User: What chemical problem does this site on bacterial S-adenosylmethionine decarboxylase proenzyme pose for a nanobody?

The target: MKQLGTHLVLDAWQAPQALLDDPETIRRTLTEATAAGHATLIDLHVHQFSPHGVTATATLAESHIAIHTWPEHGYFAADLFFCGRGDPRQALALLQTSLQAQRVQVREIERGFPAPCDRPSEAQAPESAVA

The starting nanobody: QVQLVETGGGLVQAGGSLRLSCAASGNTSGIISMGWFRQAPGKQRELVAAIIYGRAIKYADSVKGRFTISRDNTKGSVYLQMNSLKPEDTAVYYCAAVSAYEPDTLLLYWGRGTQVTVSS

Modelled complex:
């Protein structure tokens, strides 16, 4: 049974402050990551915070990419939610490479799959149904 | 745990060519991307070219049409062919690789760099 989407949630450390605090770098990076993931960019909003930090959200035909940076910590958090045929791992690799993060931890979450079974005494737990 | 060694840098006249090589050793089975960055004095290190999962190739706009990245999968080496070199290409060139250390961890490794100097 196939899930509806793949959601990558990531933490990235030891990225250069100058890259993380530059809204045009973030805009370009999300645009290029979208292309690397074989997705279609619909809309991209980038907001620079004072005194530091950038949040950006990319609406894709295949769902989204969102990022928030903490330049003062050399850190960013991002999530890539791709439905259908896109490749979020390609997009992640471009994000890490472009922002030069030394270390990334990623969790992959299947979305839109059957509900988890209840615990052991629920061996006959109902199958998740798409209604 | 990944070591990267660059070769092929040097001095060349404008319009000339160089070929950079990067050999990866150590724990190389987890490498998912390799590429080249460069840093000129006083400038931010910038991505020049990358191969990601063997499927995507990215070039900086400033080098498109002049530089070609390639990879020898049997040797685990990556190359940068640099043609029509300009003085603006003068920089230290770094090989870089991203490797999956554990299923959930990706680490970026750097070589020591090789100097490319393009004289006018």
């Amino acid at each position: 049974m196939k899930q509806l989407g793949t959601h990558l949630v990531l933490d990235a450390w030891q990225a250069p402050q100058a890259l993380l605090d530059d809204p045009e770098t973030i805009r370009r990076t999300l645009t290029e990551a979208t292309a690397a993931g074989h997705a279609t960019l619909i809309d991209l909003h980038v907001h620079q915070f004072s005194p530091h930090g950038v949040t950006a959200t990319a609406t894709l035909a295949e769902s989204h990419i969102a990022i928030h940076t903490w330049p003062e910590h050399g850190y960013f958090a991002a999530d890539l939610f791709f439905c259908g045929r896109g490749d979020p791992r390609q997009a992640l690799a471009l994000l890490q490479t472009s922002l030069q993060a030394q270390r990334v931890q990623v969790r992959e979450i299947e979305r839109g799959f059957p509900a988890p079974c209840d615990r052991p005494s629920e061996a006959q737990a109902p199958e998740s149904a798409v209604a | 745990q990944v070591q990267l060694v660059e070769t092929g840098g040097g001095l060349v006249q404008a319009g000339g060519s160089l070929r950079l090589s990067c050999a990866a050793s150590g724990n190389t089975s987890g490498i998912i991307s390799m590429g080249w960055f460069r840093q000129a004095p006083g400038k931010q290190r910038e991505l020049v070219a990358a191969i990601i999962y063997g499927r995507a190739i990215k070039y900086a706009d400033s080098v498109k049409g002049r530089f070609t990245i390639s990879r020898d999968n049997t040797k685990g080496s990556v190359y940068l062919q640099m043609n029509s070199l300009k003085p603006e290409d003068t920089a230290v060139y770094y090989c870089a690789a991203v490797s999956a250390y554990e299923p959930d961890t990706l680490l970026l490794y750097w070589g020591r760099g090789t100097q490319v100097t393009v004289s006018s």

Expert: The binder must cover a helical surface that mixes nonpolar and charged side chains while hydrogen-bonding to the backbone of a neighboring strand. Initially, CDR2 and the framework meet the helices, and CDR3 follows target Gln102 to Val106. Every structure and binding verdict here comes from computation, not experiment. Numbering is sequential along each chain, without an antibody scheme.

User: How does I52L/L108V fare?

Expert: Binder Ile52 rests on target Gln90 and Leu94, and binder Leu108 on target Gln100, Ala101 and Gln102. The variant underperforms in silico by a wide margin. Leu52 shifts toward target Ala93 and Thr97, while Val108 touches only Gln102. Valine may be too short, though neither edit is isolated. The starting design remains the template for further edits.

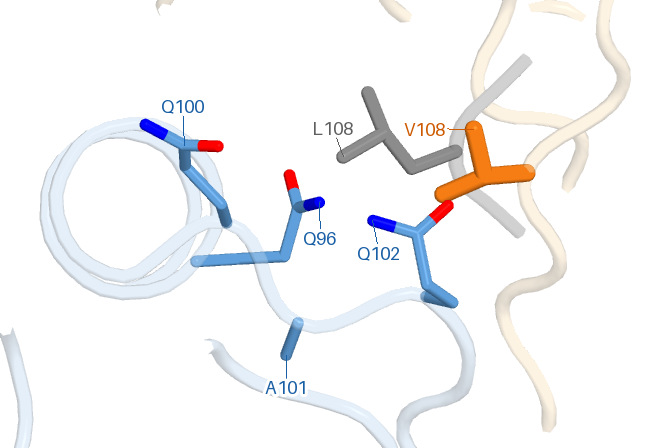
L108V beside target Gln96 and Gln100 to Gln102, with the old side chain gray, the new one orange and target residues blue. Here and below, any dashes link polar atoms that lie close in one sampled model; the description keeps to bonds found in a majority of the models.

User: And A56Y/L107I?

Expert: Binder Ala56 grazes target Gln90, and binder Leu107 lies against target Arg103. This pair outperforms in silico and becomes the template. Tyr56 reaches target Ala35 and Ala36, Ile107 keeps Arg103, and binder Ser33 gains a hydrogen bond to target Thr97. A ring covering exposed alanines plausibly helps, but either edit could contribute.

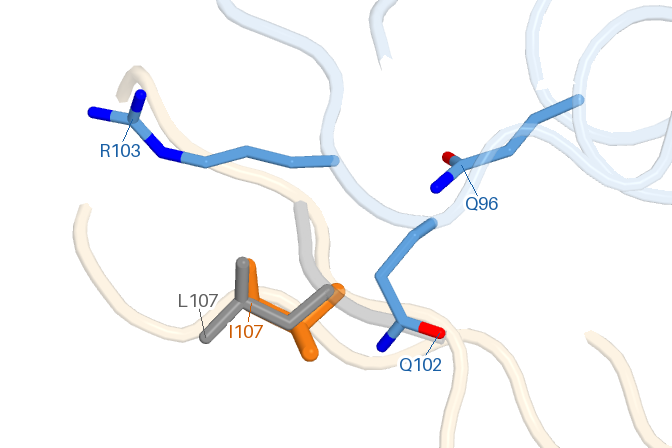
L107I with target Gln96, Gln102 and Arg103.

User: What about L106D/I107V?

Expert: Binder Leu106 contacts target Leu92 and Val104, its backbone bonding to Gln96 and Val104; binder Ile107 touches target Arg103. The variant underperforms badly in silico, with no reliable placement, so the template stays. Burying a carboxylate among nonpolar groups could be costly, though valine may share the blame.

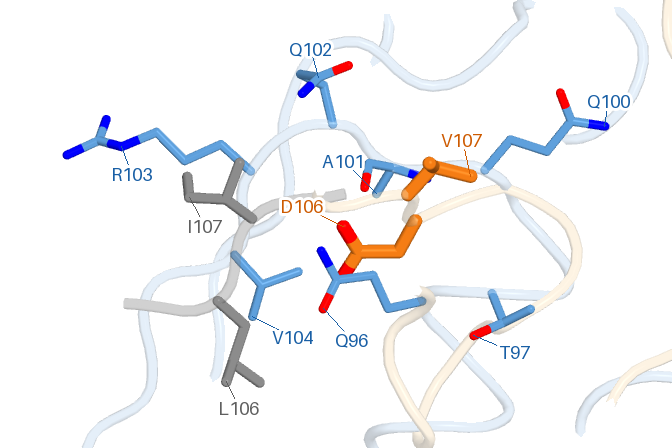
L106D/I107V laid onto the earlier pose, near target Gln96, Thr97 and Gln100 to Val104.

User: What does S33D/L108E do?

Expert: Binder Ser33 hydrogen-bonds to target Thr97, and binder Leu108 covers target Gln100 to Gln102. In silico, the variant underperforms severely and is dropped. Its binding geometry is unresolved; perhaps the new acids shed water without finding compensating partners.

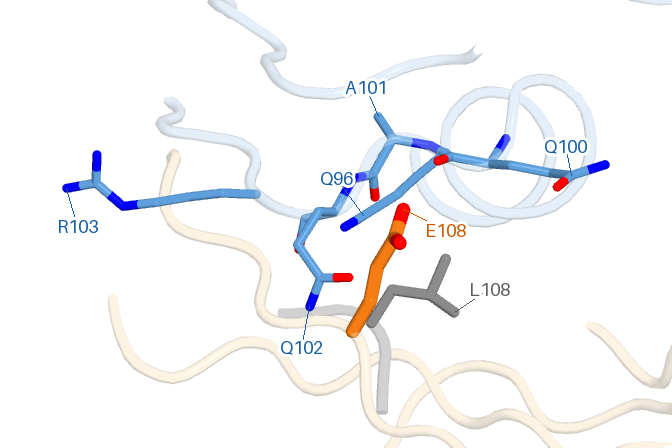
L108E laid onto the earlier pose, near target Gln96 and Gln100 to Arg103.

User: How about Y53G/I107T?

Expert: Binder Tyr53 lies over target Arg89, Gln90 and Ala93, and binder Ile107 against target Arg103. The result is level in silico, leaving the template unchanged. Both replacements only brush the target, while binder Asp61 gains a salt bridge to target Arg28. That may compensate, or the lost packing may matter little.

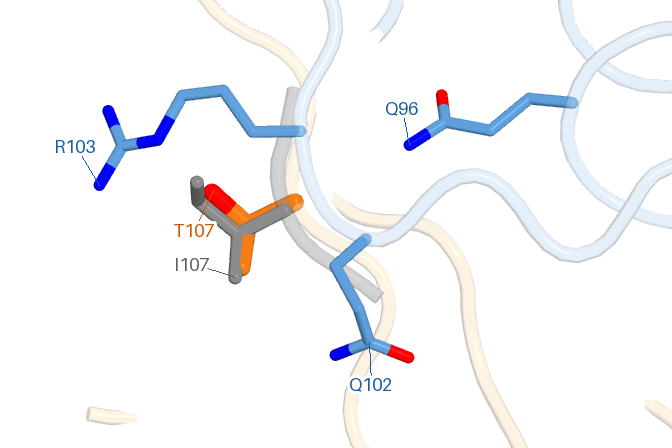
I107T with target Gln96, Gln102 and Arg103.

User: And I32T/D104T?

Expert: Binder Ile32 touches target Ala93, and binder Asp104 pairs its backbone with target Val106. This ties in silico and is not kept. Binder Thr32 has no stable contact, while Thr104 retains the pairing and hydrogen-bonds to target Gln105. Gains and losses may cancel.

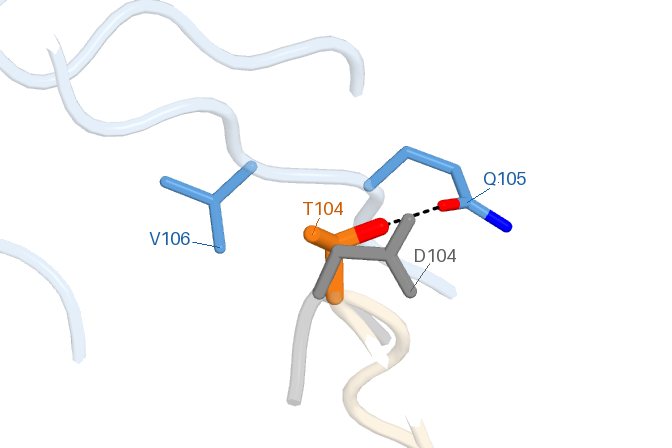
D104T with target Gln105 and Val106.

User: What happens with I52K/L108F?

Expert: Binder Ile52 sits on target Gln90, Ala93 and Leu94, and binder Leu108 on target Gln100 to Gln102. The variant underperforms heavily in silico and is discarded. No dependable pose emerges. Lysine's charge could suit that largely nonpolar patch poorly, but the edits are not separated.

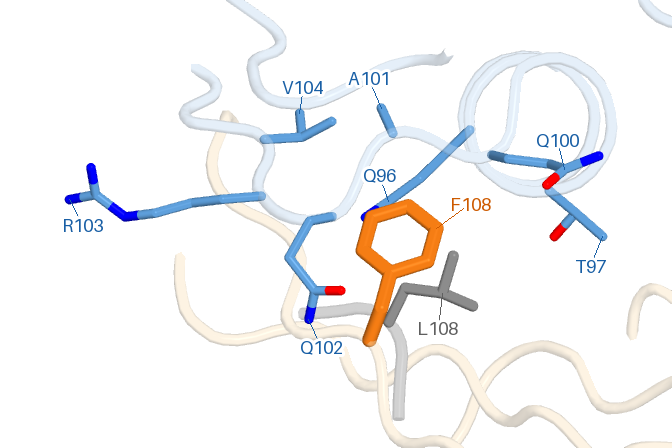
L108F laid onto the earlier pose, near target Gln96, Thr97 and Gln100 to Val104.

User: How does K58H/V98I compare?

Expert: Binder Lys58 forms a salt bridge with target Glu32, and binder Val98 touches target Gln96. The pair outperforms in silico and is the new template. His58 lies against Glu32 and target Leu94, Ile98 keeps Gln96, and binder Tyr56 adds target His38 and Gln90. Broader packing may outweigh an exposed salt bridge, though neither edit earns sole credit.

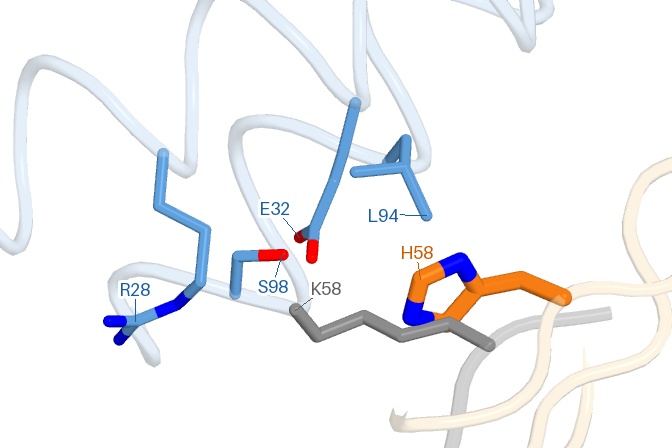
K58H with target Arg28, Glu32, Leu94 and Ser98.

User: What about Y53L/L106P?

Expert: Binder Tyr53 covers target Arg89 and Gln90; binder Leu106 touches target Val104 and bonds to it and Gln96. This underperforms in silico, so the template stands. Pro106 keeps those contacts, but Leu53 loses Arg89, and binder Arg55 loses target Asp87 and Gln90. CDR2 may shift unfavorably, or proline may strain CDR3.

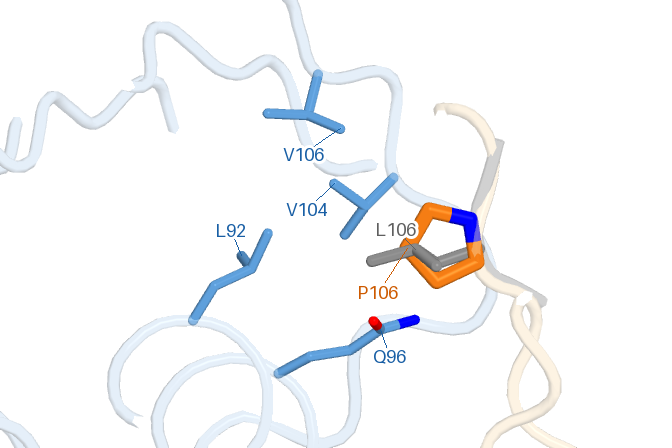
L106P with target Leu92, Gln96, Val104 and Val106.

User: And Y56F/L106M?

Expert: Binder Tyr56 spans target Ala35, Ala36, His38 and Gln90, and binder Leu106 adjoins target Val104. Performance in silico is comparable, and neither edit is kept. Phe56 loses only Gln90, suggesting the hydroxyl is dispensable. Met106 preserves the backbone bonds and also reaches target Val106.

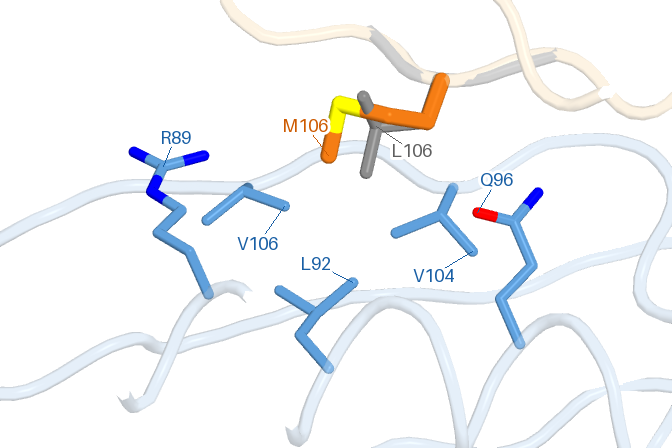
L106M with target Arg89, Leu92, Gln96, Val104 and Val106.

User: What does R55E/H58Y do?

Expert: Binder Arg55 makes a salt bridge with target Asp87 and a hydrogen bond with Gln90; binder His58 meets target Glu32 and Leu94. The variant matches the template in silico without replacing it. Glu55 hydrogen-bonds to target His38 and Gln90, perhaps offsetting the lost bridge, while Tyr58 keeps histidine's partners.

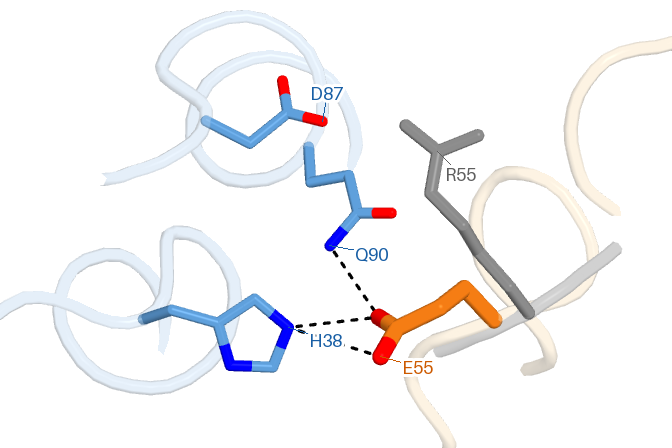
R55E with target His38, Asp87 and Gln90.

User: How about Y53H/I98V?

Expert: Binder Tyr53 rests on target Arg89 and Gln90, and binder Ile98 on target Gln96. Little changes in silico, and the template stays. Both replacements keep those partners. Restoring valine costs little here, hinting that His58 mattered more in the earlier gain.

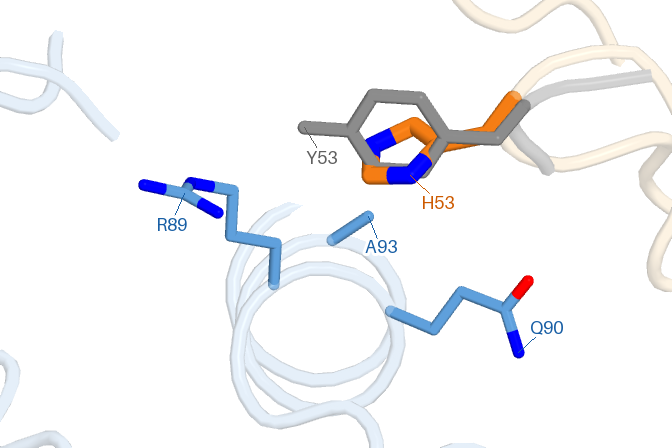
Y53H with target Arg89, Gln90 and Ala93.

User: And I52L/L106R?

Expert: Binder Ile52 covers target Gln90, Ala93 and Leu94, and binder Leu106 lies along target Val104. It is a draw in silico, so nothing carries forward. Leu52 keeps those partners, casting suspicion on L108V in the first variant, albeit on another template. Arg106 retains the backbone bonds and touches target Leu92, perhaps packing its long stem while its charge stays in water.

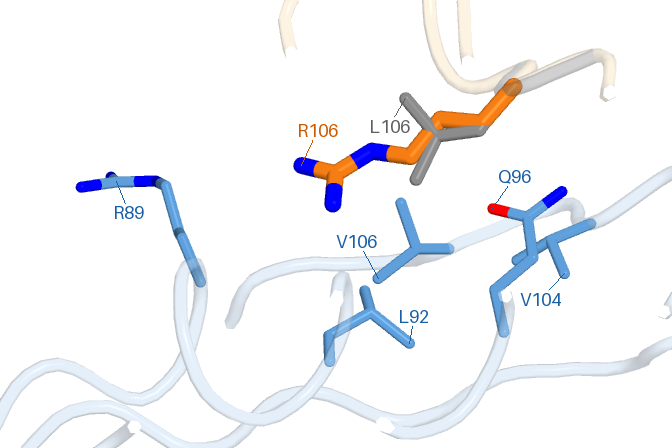
L106R with target Arg89, Leu92, Gln96, Val104 and Val106.

User: What about D104N/L108F?

Expert: Binder Asp104 pairs with target Val106, and binder Leu108 covers target Gln100 to Gln102. The variant holds even in silico and is not adopted. Asn104 keeps the pairing, and Phe108 extends to target Gln96 and Thr97. The ring fits here, making Lys52 the likelier problem in I52K/L108F.

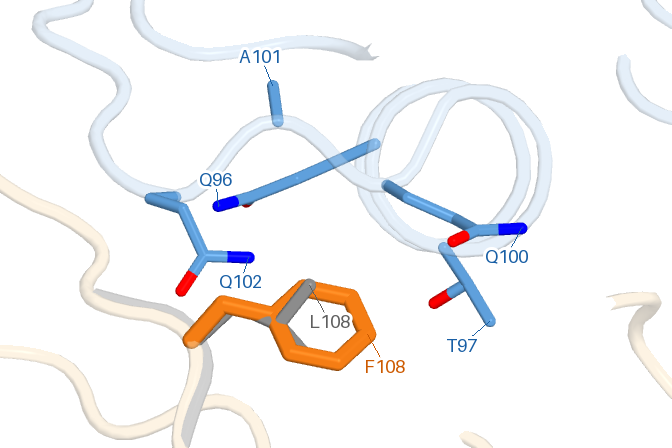
L108F with target Gln96, Thr97 and Gln100 to Gln102.

User: How does Y53D/Y56D fare?

Expert: Binder Tyr53 touches target Arg89 and Gln90, and binder Tyr56 target Ala35, Ala36, His38 and Gln90. The pair underperforms sharply in silico and is set aside. Asp53 sits near target Asp87, while Asp56 hydrogen-bonds to His38 but leaves the alanines. Charge repulsion and lost ring packing probably combine.

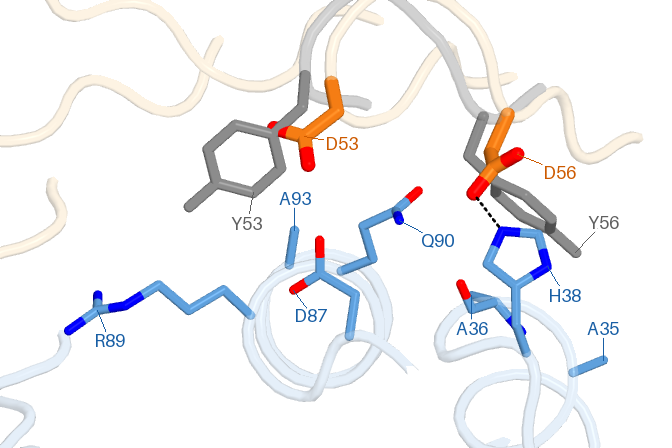
Y53D/Y56D with target Ala35, Ala36, His38, Asp87, Arg89, Gln90 and Ala93.

User: And D104S/L108F?

Expert: Binder Asp104 again starts against target Val106, and binder Leu108 against target Gln100 to Gln102. The outcome is on par in silico, and the template remains. Ser104 keeps the backbone pairing and bonds to target Gln105; Phe108 again spreads further. The backbone at binder position 104 seems to matter more than its side chain.

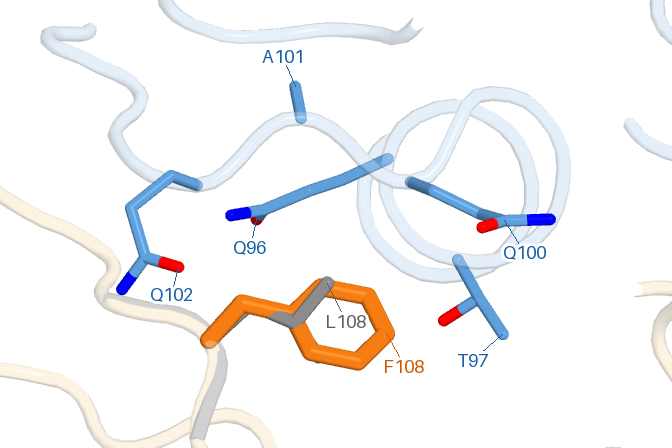
L108F with target Gln96, Thr97 and Gln100 to Gln102.

User: What happens with I32A/I107V?

Expert: Binder Ile32 skims target Ala93, and binder Ile107 leans on target Arg103. In silico this underperforms by a large margin and is not kept. Neither replacement holds a lasting contact, and binder Leu106 loses its packing against target Val104. Threonine was tolerated at each position, so the contacts do not explain so large a drop.

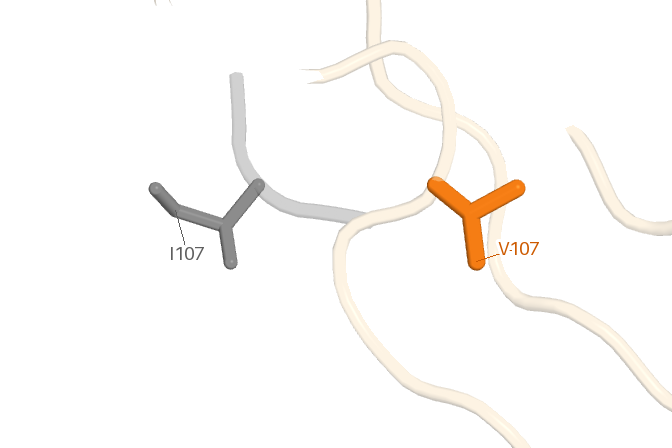
I107V with the old binder laid onto the new pose and no target residue near enough to draw.

User: Which design comes out best overall?

Expert: The template carrying A56Y/K58H/V98I/L107I, which far outperforms the start in silico and has a confidently predicted interface.

Its sequence: QVQLVETGGGLVQAGGSLRLSCAASGNTSGIISMGWFRQAPGKQRELVAAIIYGRYIHYADSVKGRFTISRDNTKGSVYLQMNSLKPEDTAVYYCAAISAYEPDTLILYWGRGTQVTVSS

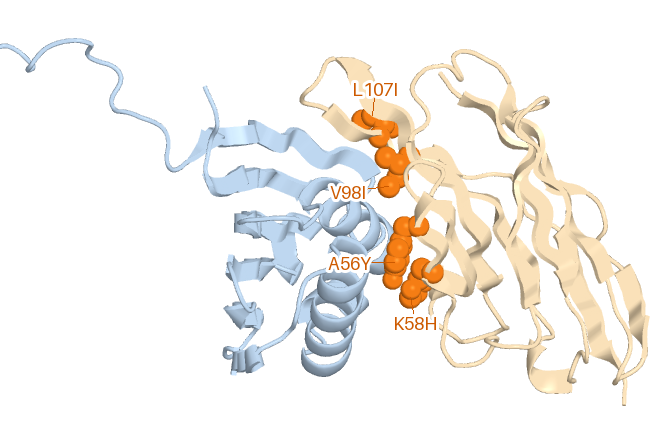
The final complex, with the target pale blue, the binder pale orange and side chains that differ from the start as orange spheres.

User: What does this target want from a binder?

Expert: The predictions favor CDR3 backbone bonds from binder positions 104, 106 and 108 to target Val106, Val104 and Gln102. Position 104 accepts various small polar residues, 106 leucine, methionine or arginine, and 108 leucine or phenylalanine. Along the helices, they favor isoleucine or leucine at binder 52, over target Ala93 and Leu94, and rings at binder 56, over target Ala35 and Ala36, and 58, against target Glu32 and Leu94. Binder Phe37, Arg45, Leu47 and Trp110, never varied, support the interface at target Thr97 and Gln100.

The predictions disfavor variants with lysine at binder 52, valine at 107 or 108, proline at 106, or acids at 33, 53, 56, 106 or 108. Each warning comes from paired edits, so individual blame remains an inference.